The target is a glutaredoxin domain-containing protein from Enterococcus.

Target sequence: MITLYCKTNCIQCKKTKLFLDAHRIPYIEKNIEEKEEFREEVKLYGFQSVPVLIPNASTGLNPWFGFHADELRKLKQK

Starting antibody Fv, numbered sequentially along each chain: VH: QITLKESGPTLVKPTQTLTLTCTFSGFSLSTPVGEVSWIRQPPGKALEWLASIFSTDIKFYNPSLKSRLTVTKDTSKNQVVLTMTNMDPVDTATYYCARSEYSGFDYWGQGTLVTVSS VL: DIQMTQSPSSLSTSVGDRVTITCRASQDISNNLAWYQQKPGKAPKLLIYDATSLESGVASRFSGSGSGTDFTFTISSLQPEDVATYFCQQTDYYKPTFGQGTKLEIK

Backbone model:
């Protein structure tokens, strides 16, 4: 299961969600403004801000920060 | 070759409604992250974002102008249309349409100067 | 709203000189900053995105640095064709907002 950390009114968060939704890629959304623990999880992955995407373990991909269409394309169904 | 071009009236009277059309080629709003935005620049002043529309028909508006703005698209014609009501001389500006696929606005139309005057 | 403050407002320097322009955001925007060049009567041209990444086809004399709230745009050796207004834009939050610009001229 993909996890997407986000914040409200975030441009890159919105673009990431649009990509995932349009390609029917399921994900859990965690808004760092809703719970301090979500912000701490982002820091534990080594990031300071959102969006942060945690890929499925089966993909072998590393987490990333920001909207990255090239990385997102790797998540599309094979 | 990606291009965008703004079209519409260059002179509008106060209180009238402005309608501008952005016609683009070399890309389509059929991709899910495709975003076309309207941005204006009053003479000698900073750029001001007005609105964005995505291929999914999701829209964002500048909150200070939201009651006056409508953005729509016609995917079959590769067009995005901005409507702005109750025009005032302070709305005199060059109006641009621009694309963003990744970060920032990577392609812009040439712009069209709209003068609002009696 | 995130305000973008540029410095200086204008700059006059010589061909071959190093040019530095700064941009400050009113809150932390991480690396979400773009730099544009605008020549009179023309649309803006994207030079740099994500604070430091050079847009395809843009000359290597242009560069960007910074994160958080303080950002710098640099032209390593000014060329005659670089006469323009330069401005930053935050790309982190809706409503996207732009700096007022820095007008660059040659002495």
């Amino acid at each position: 299961m993909i996890t997407l950390y986000c914040k409200t009114n975030c441009i890159q968060c919105k673009k990431t969600k649009l990509f995932l939704d349009a390609h029917r890629i399921p994900y859990i959304e965690k808004n760092i403004e809703e719970k301090e623990e979500f912000r701490e999880e982002v820091k534990l992955y080594g990031f300071q801000s959102v969006p942060v995407l945690i890929p499925n373990a089966s993909t072998g991909l590393n987490p990333w920060f920001g909207f990255h269409a090239d990385e997102l394309r790797k998540l599309k169904q094979k | 070759q990606i291009t965008l071009k703004e079209s519409g009236p260059t002179l509008v009277k106060p209180t009238q409604t402005l309608t501008l059309t952005c016609t683009f080629s070399g890309f389509s709003l059929s991709t899910p992250v495709g975003e076309v935005s309207w941005i204006r620049q009053p003479p000698g002043k900073a750029l001001e974002w007005l609105a964005s529309i995505f291929s999914t028909d999701i829209k964002f508006y500048n909150p200070s102008l939201k009651s006056r703005l409508t953005v729509t698209k016609d995917t079959s014609k590769n067009q995005v249309v901005l409507t702005m009501t109750n025009m005032d001389p302070v709305d005199t500006a060059t109006y641009y349409c621009a694309r963003s696929e990744y970060s920032g606005f990577d392609y812009w139309g040439q712009g069209t100067l709209v003068t609002v005057s009696s | 709203d995130i305000q973008m403050t540029q410095s200086p407002s204008s700059l006059s320097t010589s061909v071959g000189d190093r040019v530095t322009i700064t941009c400050r955001a009113s809150q932390d925007i991480s690396n979400n900053l773009a730099w544009y060049q605008q020549k009179p009567g023309k649309a803006p041209k994207l030079l740099i995105y994500d604070a430091t990444s050079l847009e395809s086809g843009v000359a290597s004399r242009f560069s960007g640095s910074g994160s958080g709230t303080d950002f710098t745009f640099t032209i390593s050796s000014l060329q005659p064709e670089d006469v323009a207004t330069y401005f930053c834009q935050q790309t982190d939050y809706y409503k996207p907002t732009f700096g007022q610009g820095t007008k660059l001229e040659i002495k």

All structures and effects described here are computed predictions, with no binding measured.

VH S103 grazes target Q12, and VL Y93 rests against target K7 and N9. What does VH S103G/VL Y93L do?

Result: The mutant is predicted to bind much more weakly than the start, which remains the working design. No reliable binding pose emerges, and neither substitution can be blamed individually.

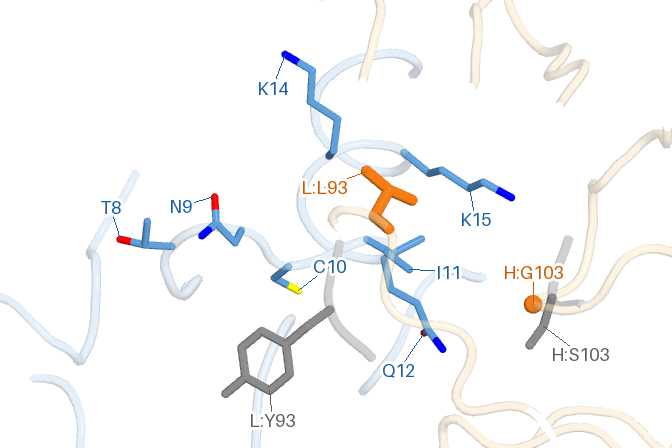
VL Y93L/VH S103G overlaid on the earlier pose near target N9, I11 and Q12, with old side chains gray, new ones orange and target residues blue. These views use one predicted model apiece and draw its polar contacts as dashes; the text follows the consensus of the predictions, so the two can differ.

VL D50 and T91 lightly touch target Q12 and I11, respectively, while VL Y94 contacts target I11 and K14 and shares a backbone hydrogen bond with N9. How does VL D50E/T91N/Y94F compare?

Result: Computed binding goes down sharply. The complex is too uncertain to show why.

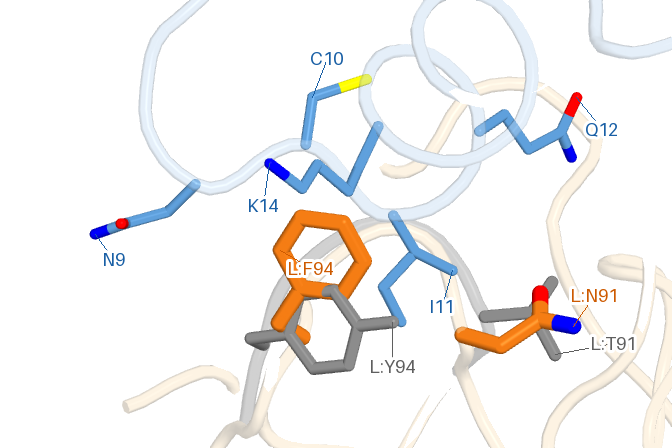
VL Y94F/T91N overlaid on the earlier pose near target N9, I11, Q12 and K14.

VH P32, in CDR-H1, lies against the target's helical A22 and H23. What follows from VH P32T?

Result: The modelled interaction gets weaker, with no dependable pose. Proline's rigid, nonpolar ring may fit this spot better than polar threonine.

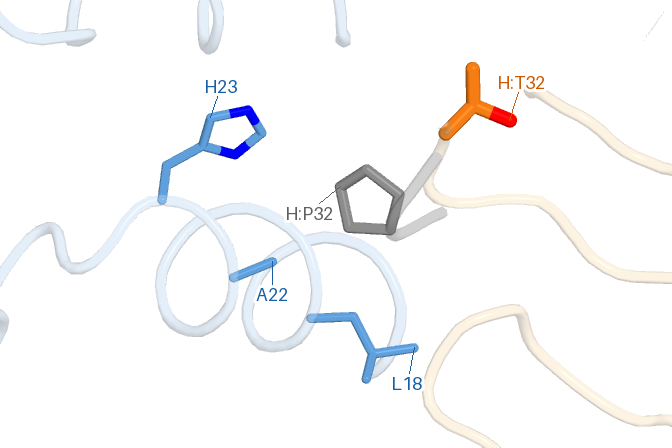
VH P32T overlaid on the earlier pose beside target L18, A22 and H23.

VH I58 touches target L18, and VH Y102 meets target F67 and H68 while its backbone hydrogen-bonds to K15. VL D92 forms a salt bridge with target K7 and a backbone hydrogen bond with I11. What about VH I58N/VH Y102R/VL D92Y?

Result: This mutant is expected to be a weaker binder. Its contacts cannot be assigned reliably, though losing the charge opposite target K7 could contribute.

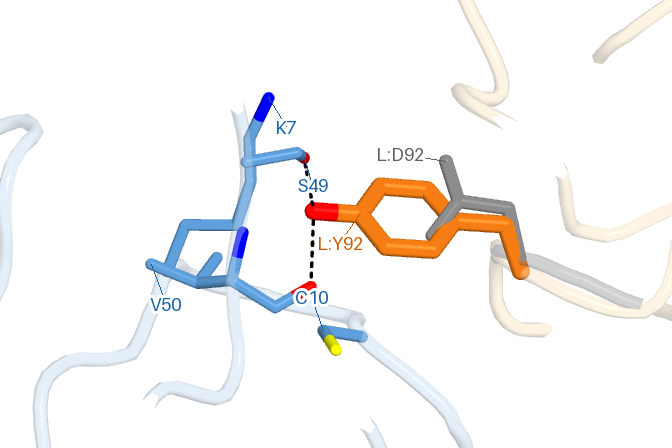
VL D92Y with target K7, C10, S49 and V50.

VH F54, in CDR-H2, leans on target K15 and L18, and VL D92 pairs with target K7. How does VH F54W/VL D92M fare?

Result: It is strongly disfavored by the calculation and has no trustworthy pose. Methionine cannot keep the salt bridge, but this mutant does not separate the two substitutions.

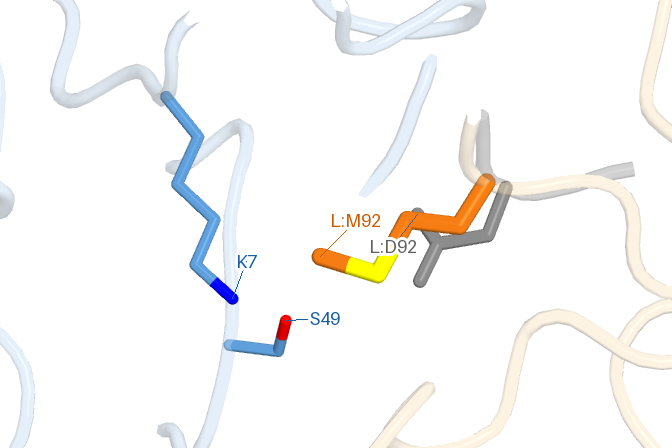
VL D92M with target K7 and S49.

The working design is still the start, with VH I58 against target L18 and VL Y93 against target K7 and N9. What does VH I58E/VL Y93I do?

Result: The mutant is predicted to bind much more tightly and becomes the working design. VH E58 lies along target K14 and forms a salt bridge with it, while VL I93 retains contact with target N9. The charge pairing is a plausible contributor, although either substitution could matter.

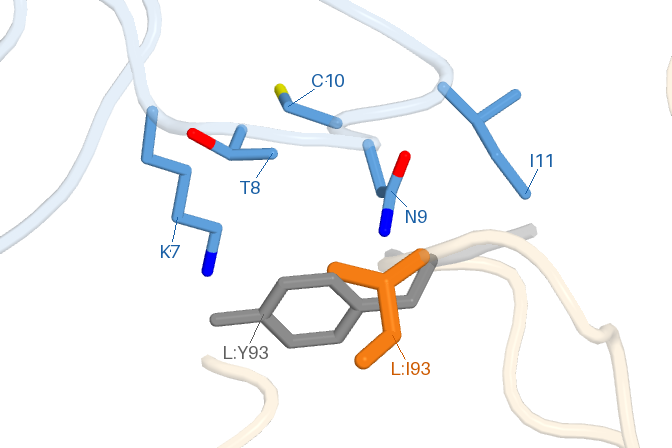
VL Y93I beside target K7 through I11.

VH F54 and T56 now both touch target L18, and VL P96 has no consistent target contact. What happens with VH F54W/VH T56D/VL P96V?

Result: Computed binding goes up, and all three substitutions carry forward. VH W54 spreads across target I11, K14, K15 and L18, and VH D56 adds a salt bridge to target K14 while still touching L18. Broader packing and charge pairing may outweigh the loss of VH E35's salt bridge to target K15. Since tryptophan is accommodated here, suspicion for the VH F54W/VL D92M result shifts toward the methionine.

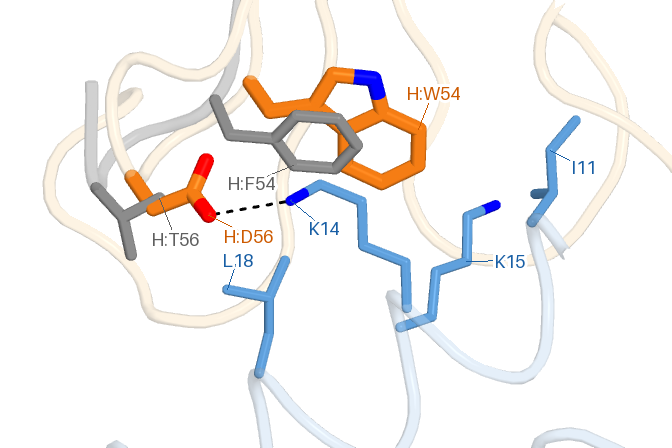
VH F54W/T56D with target I11, K14, K15 and L18.

With VH W54 covering target I11, K14, K15 and L18, what is the effect of VH W54N?

Result: The modelled interaction gets much weaker. VH N54 only brushes target K14, the binder shifts, and VH P32 and V33 lose contacts along the target helix as VH Y102 gains others. A small polar side chain probably cannot replace the broad aromatic surface.

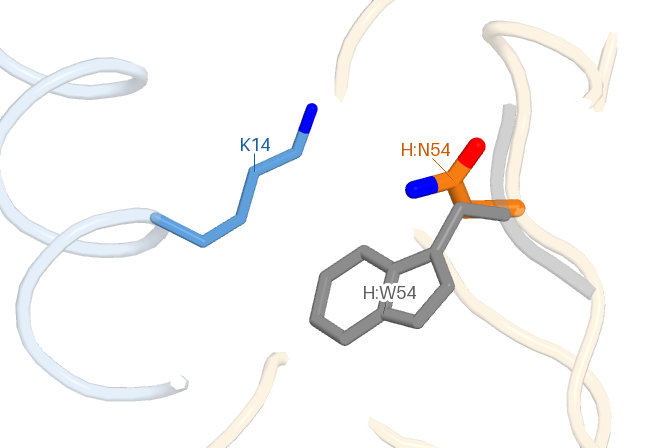
VH W54N near target K14, with the old binder overlaid on the new pose.

VH V33 contacts target K15, L18, F19 and F67, VH W54 covers the same helix, and VL S30 skims target S49 and F65. How does VH V33G/VH W54F/VL S30Y compare?

Result: The calculation disfavors it. In a shifted pose, VH G33 hardly reaches target L18, VH F54 keeps target K14 and L18, and VH S100 and E101 lose their hydrogen bonds to target K15. VL Y30 meets target H68 and hydrogen-bonds to D70, but the new contacts apparently do not compensate.

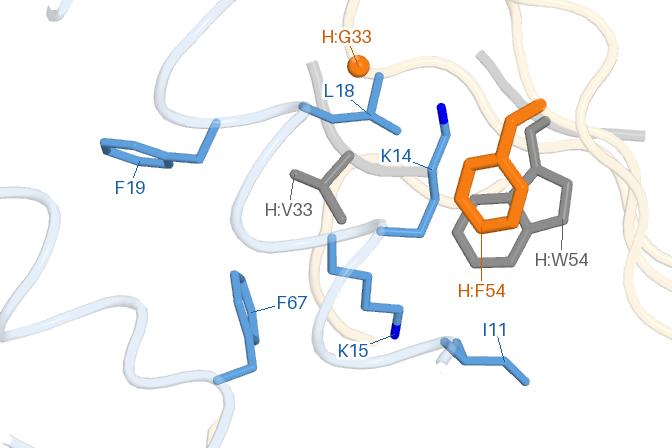
VH W54F/V33G with target I11, K14, K15, L18, F19 and F67.

VL K95, in CDR-L3, makes no lasting contact with the target. What does VL K95P do?

Result: The mutant is expected to be a stronger binder and becomes the working design. VL P95 has no consistent target contact either. VH P32 gains target H23, while VH V33 and Y102 lose target F67 and VL N32 loses its hydrogen bond to target Q12. These changes do not explain the gain, though proline may steady the loop.

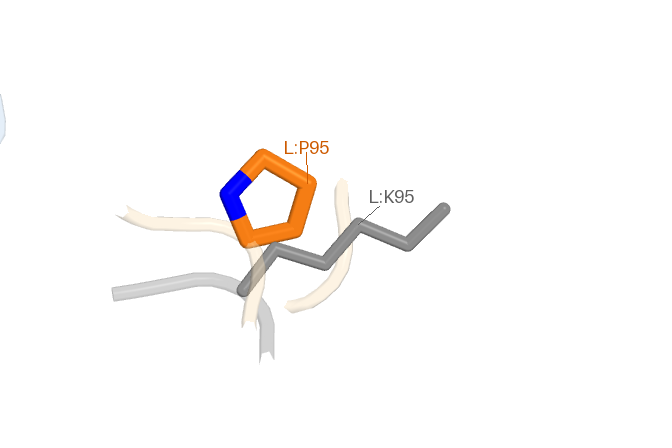
VL K95P, with no target residue near enough to draw.

VH S55 grazes target L18, and VL S30 grazes target S49 and F65. What follows from VH S55G/VL S30T?

Result: Computed binding goes down. VH G55 has no stable target contact, while VL T30 settles against target F65. Glycine might loosen CDR-H2, but this pair alone cannot establish that.

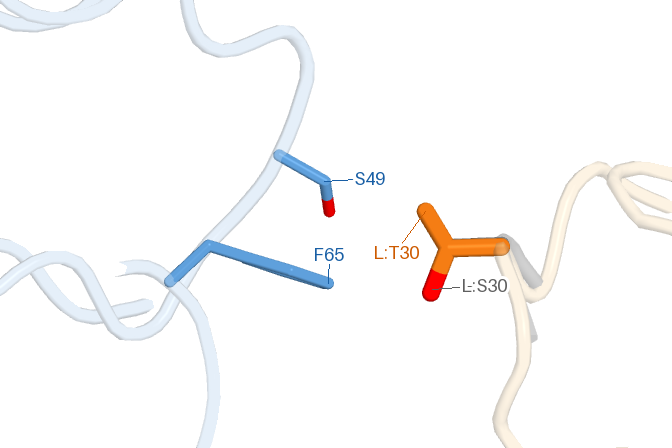
VL S30T in the double mutant, with target S49 and F65.

What happens with VL S30T alone, replacing the serine that skims target S49 and F65?

Result: Predicted binding is essentially unchanged, and the working design keeps serine. Threonine touches the same residues just as lightly. This points to VH S55G as the likely cause of the preceding drop.

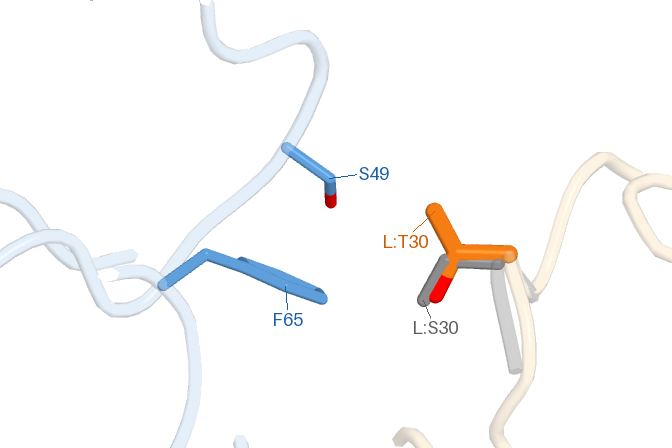
VL S30T with target S49 and F65.

VH V33 sits against target K15, L18 and F19, and VL S30 lies near target S49 and F65. VL Y94 contacts target N9 and I11, with a backbone hydrogen bond to N9. How does VH V33F/VL S30Y/VL Y94N fare?

Result: It is predicted to bind more weakly. VH F33 touches target F19 and F67 but gives up K15 and L18, and VL Y30 only brushes target F65. VL N94 keeps the backbone bond and target I11 but no longer packs against N9. Lost packing in either chain could be responsible.

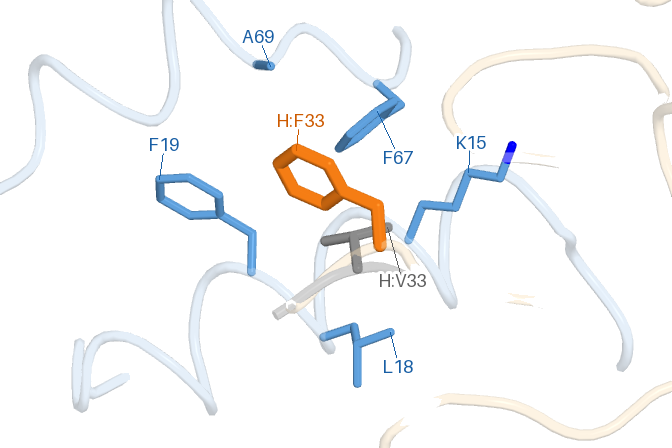
VH V33F with target K15, L18, F19, F67 and A69.

VH E58 lies along target K14 and forms a salt bridge with it. What does VH E58R do?

Result: The modelled interaction gets far weaker. Arginine still touches target K14, but the salt bridge is gone. Placing a positive charge beside this lysine probably replaces attraction with repulsion.

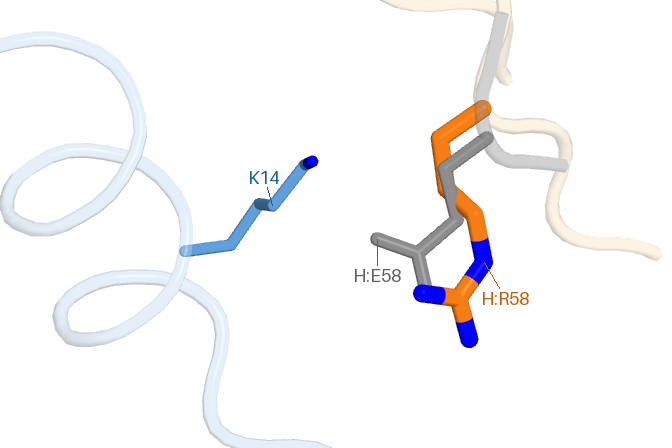
VH E58R with target K14.

VH V33 meets target K15, L18 and F19, and VL I93 meets target N9. What about VH V33T/VL I93R?

Result: This mutant is disfavored by the calculation. VH T33 trades those helix contacts for target F67, and VL R93 brings its positive charge close to target K7. Lost nonpolar packing, repulsion or both may account for the decline.

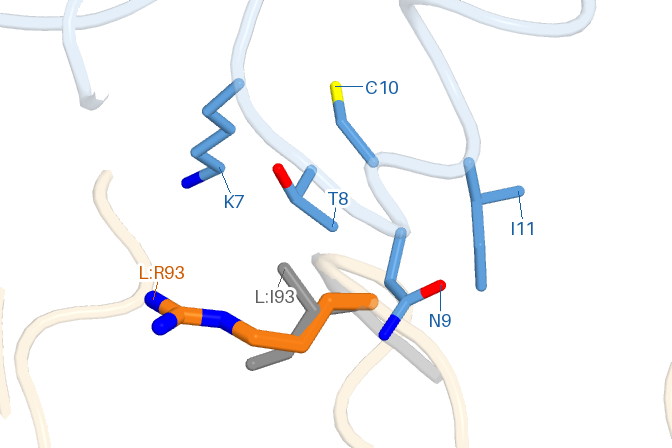
VL I93R beside target K7 through I11.

The best design overall carries VH F54W/T56D/I58E and VL Y93I/K95P/P96V. It is predicted to bind much more tightly than the start, through a confidently modelled interface.

Final sequence: VH: QITLKESGPTLVKPTQTLTLTCTFSGFSLSTPVGEVSWIRQPPGKALEWLASIWSDDEKFYNPSLKSRLTVTKDTSKNQVVLTMTNMDPVDTATYYCARSEYSGFDYWGQGTLVTVSS VL: DIQMTQSPSSLSTSVGDRVTITCRASQDISNNLAWYQQKPGKAPKLLIYDATSLESGVASRFSGSGSGTDFTFTISSLQPEDVATYFCQQTDIYPVTFGQGTKLEIK

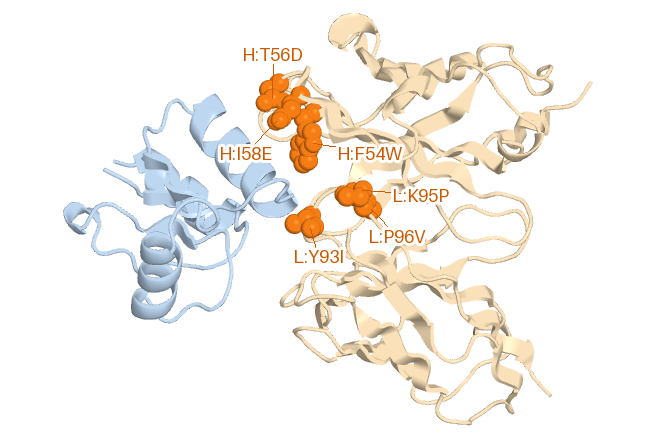
The final complex, with the target pale blue, the binder pale orange and side chains that differ from the start as orange spheres.

Against this target, the predictions favor nonpolar coverage of the helix bearing K14, K15 and L18, together with acidic partners for target K14 and K7. That means a large aromatic at VH 54, compact valine at VH 33, proline at VH 32 and carboxylates at VH 56, VH 58 and VL 92. Among these, single substitutions support VH P32, W54 and E58, while the others rest on combined mutants.

The favored pose also keeps hydrogen bonds from VH S100 and the backbone of VH E101 and Y102 to target K15, and from the backbone of VL D92 and Y94 to target I11 and N9. Proline is preferred at VL 95 despite making no consistent target contact. The predictions argue against positive charge at VH 58 and a small polar residue at VH 54, and less directly against glycine at VH 55, arginine at VL 93 and replacing VH V33 or VL D92.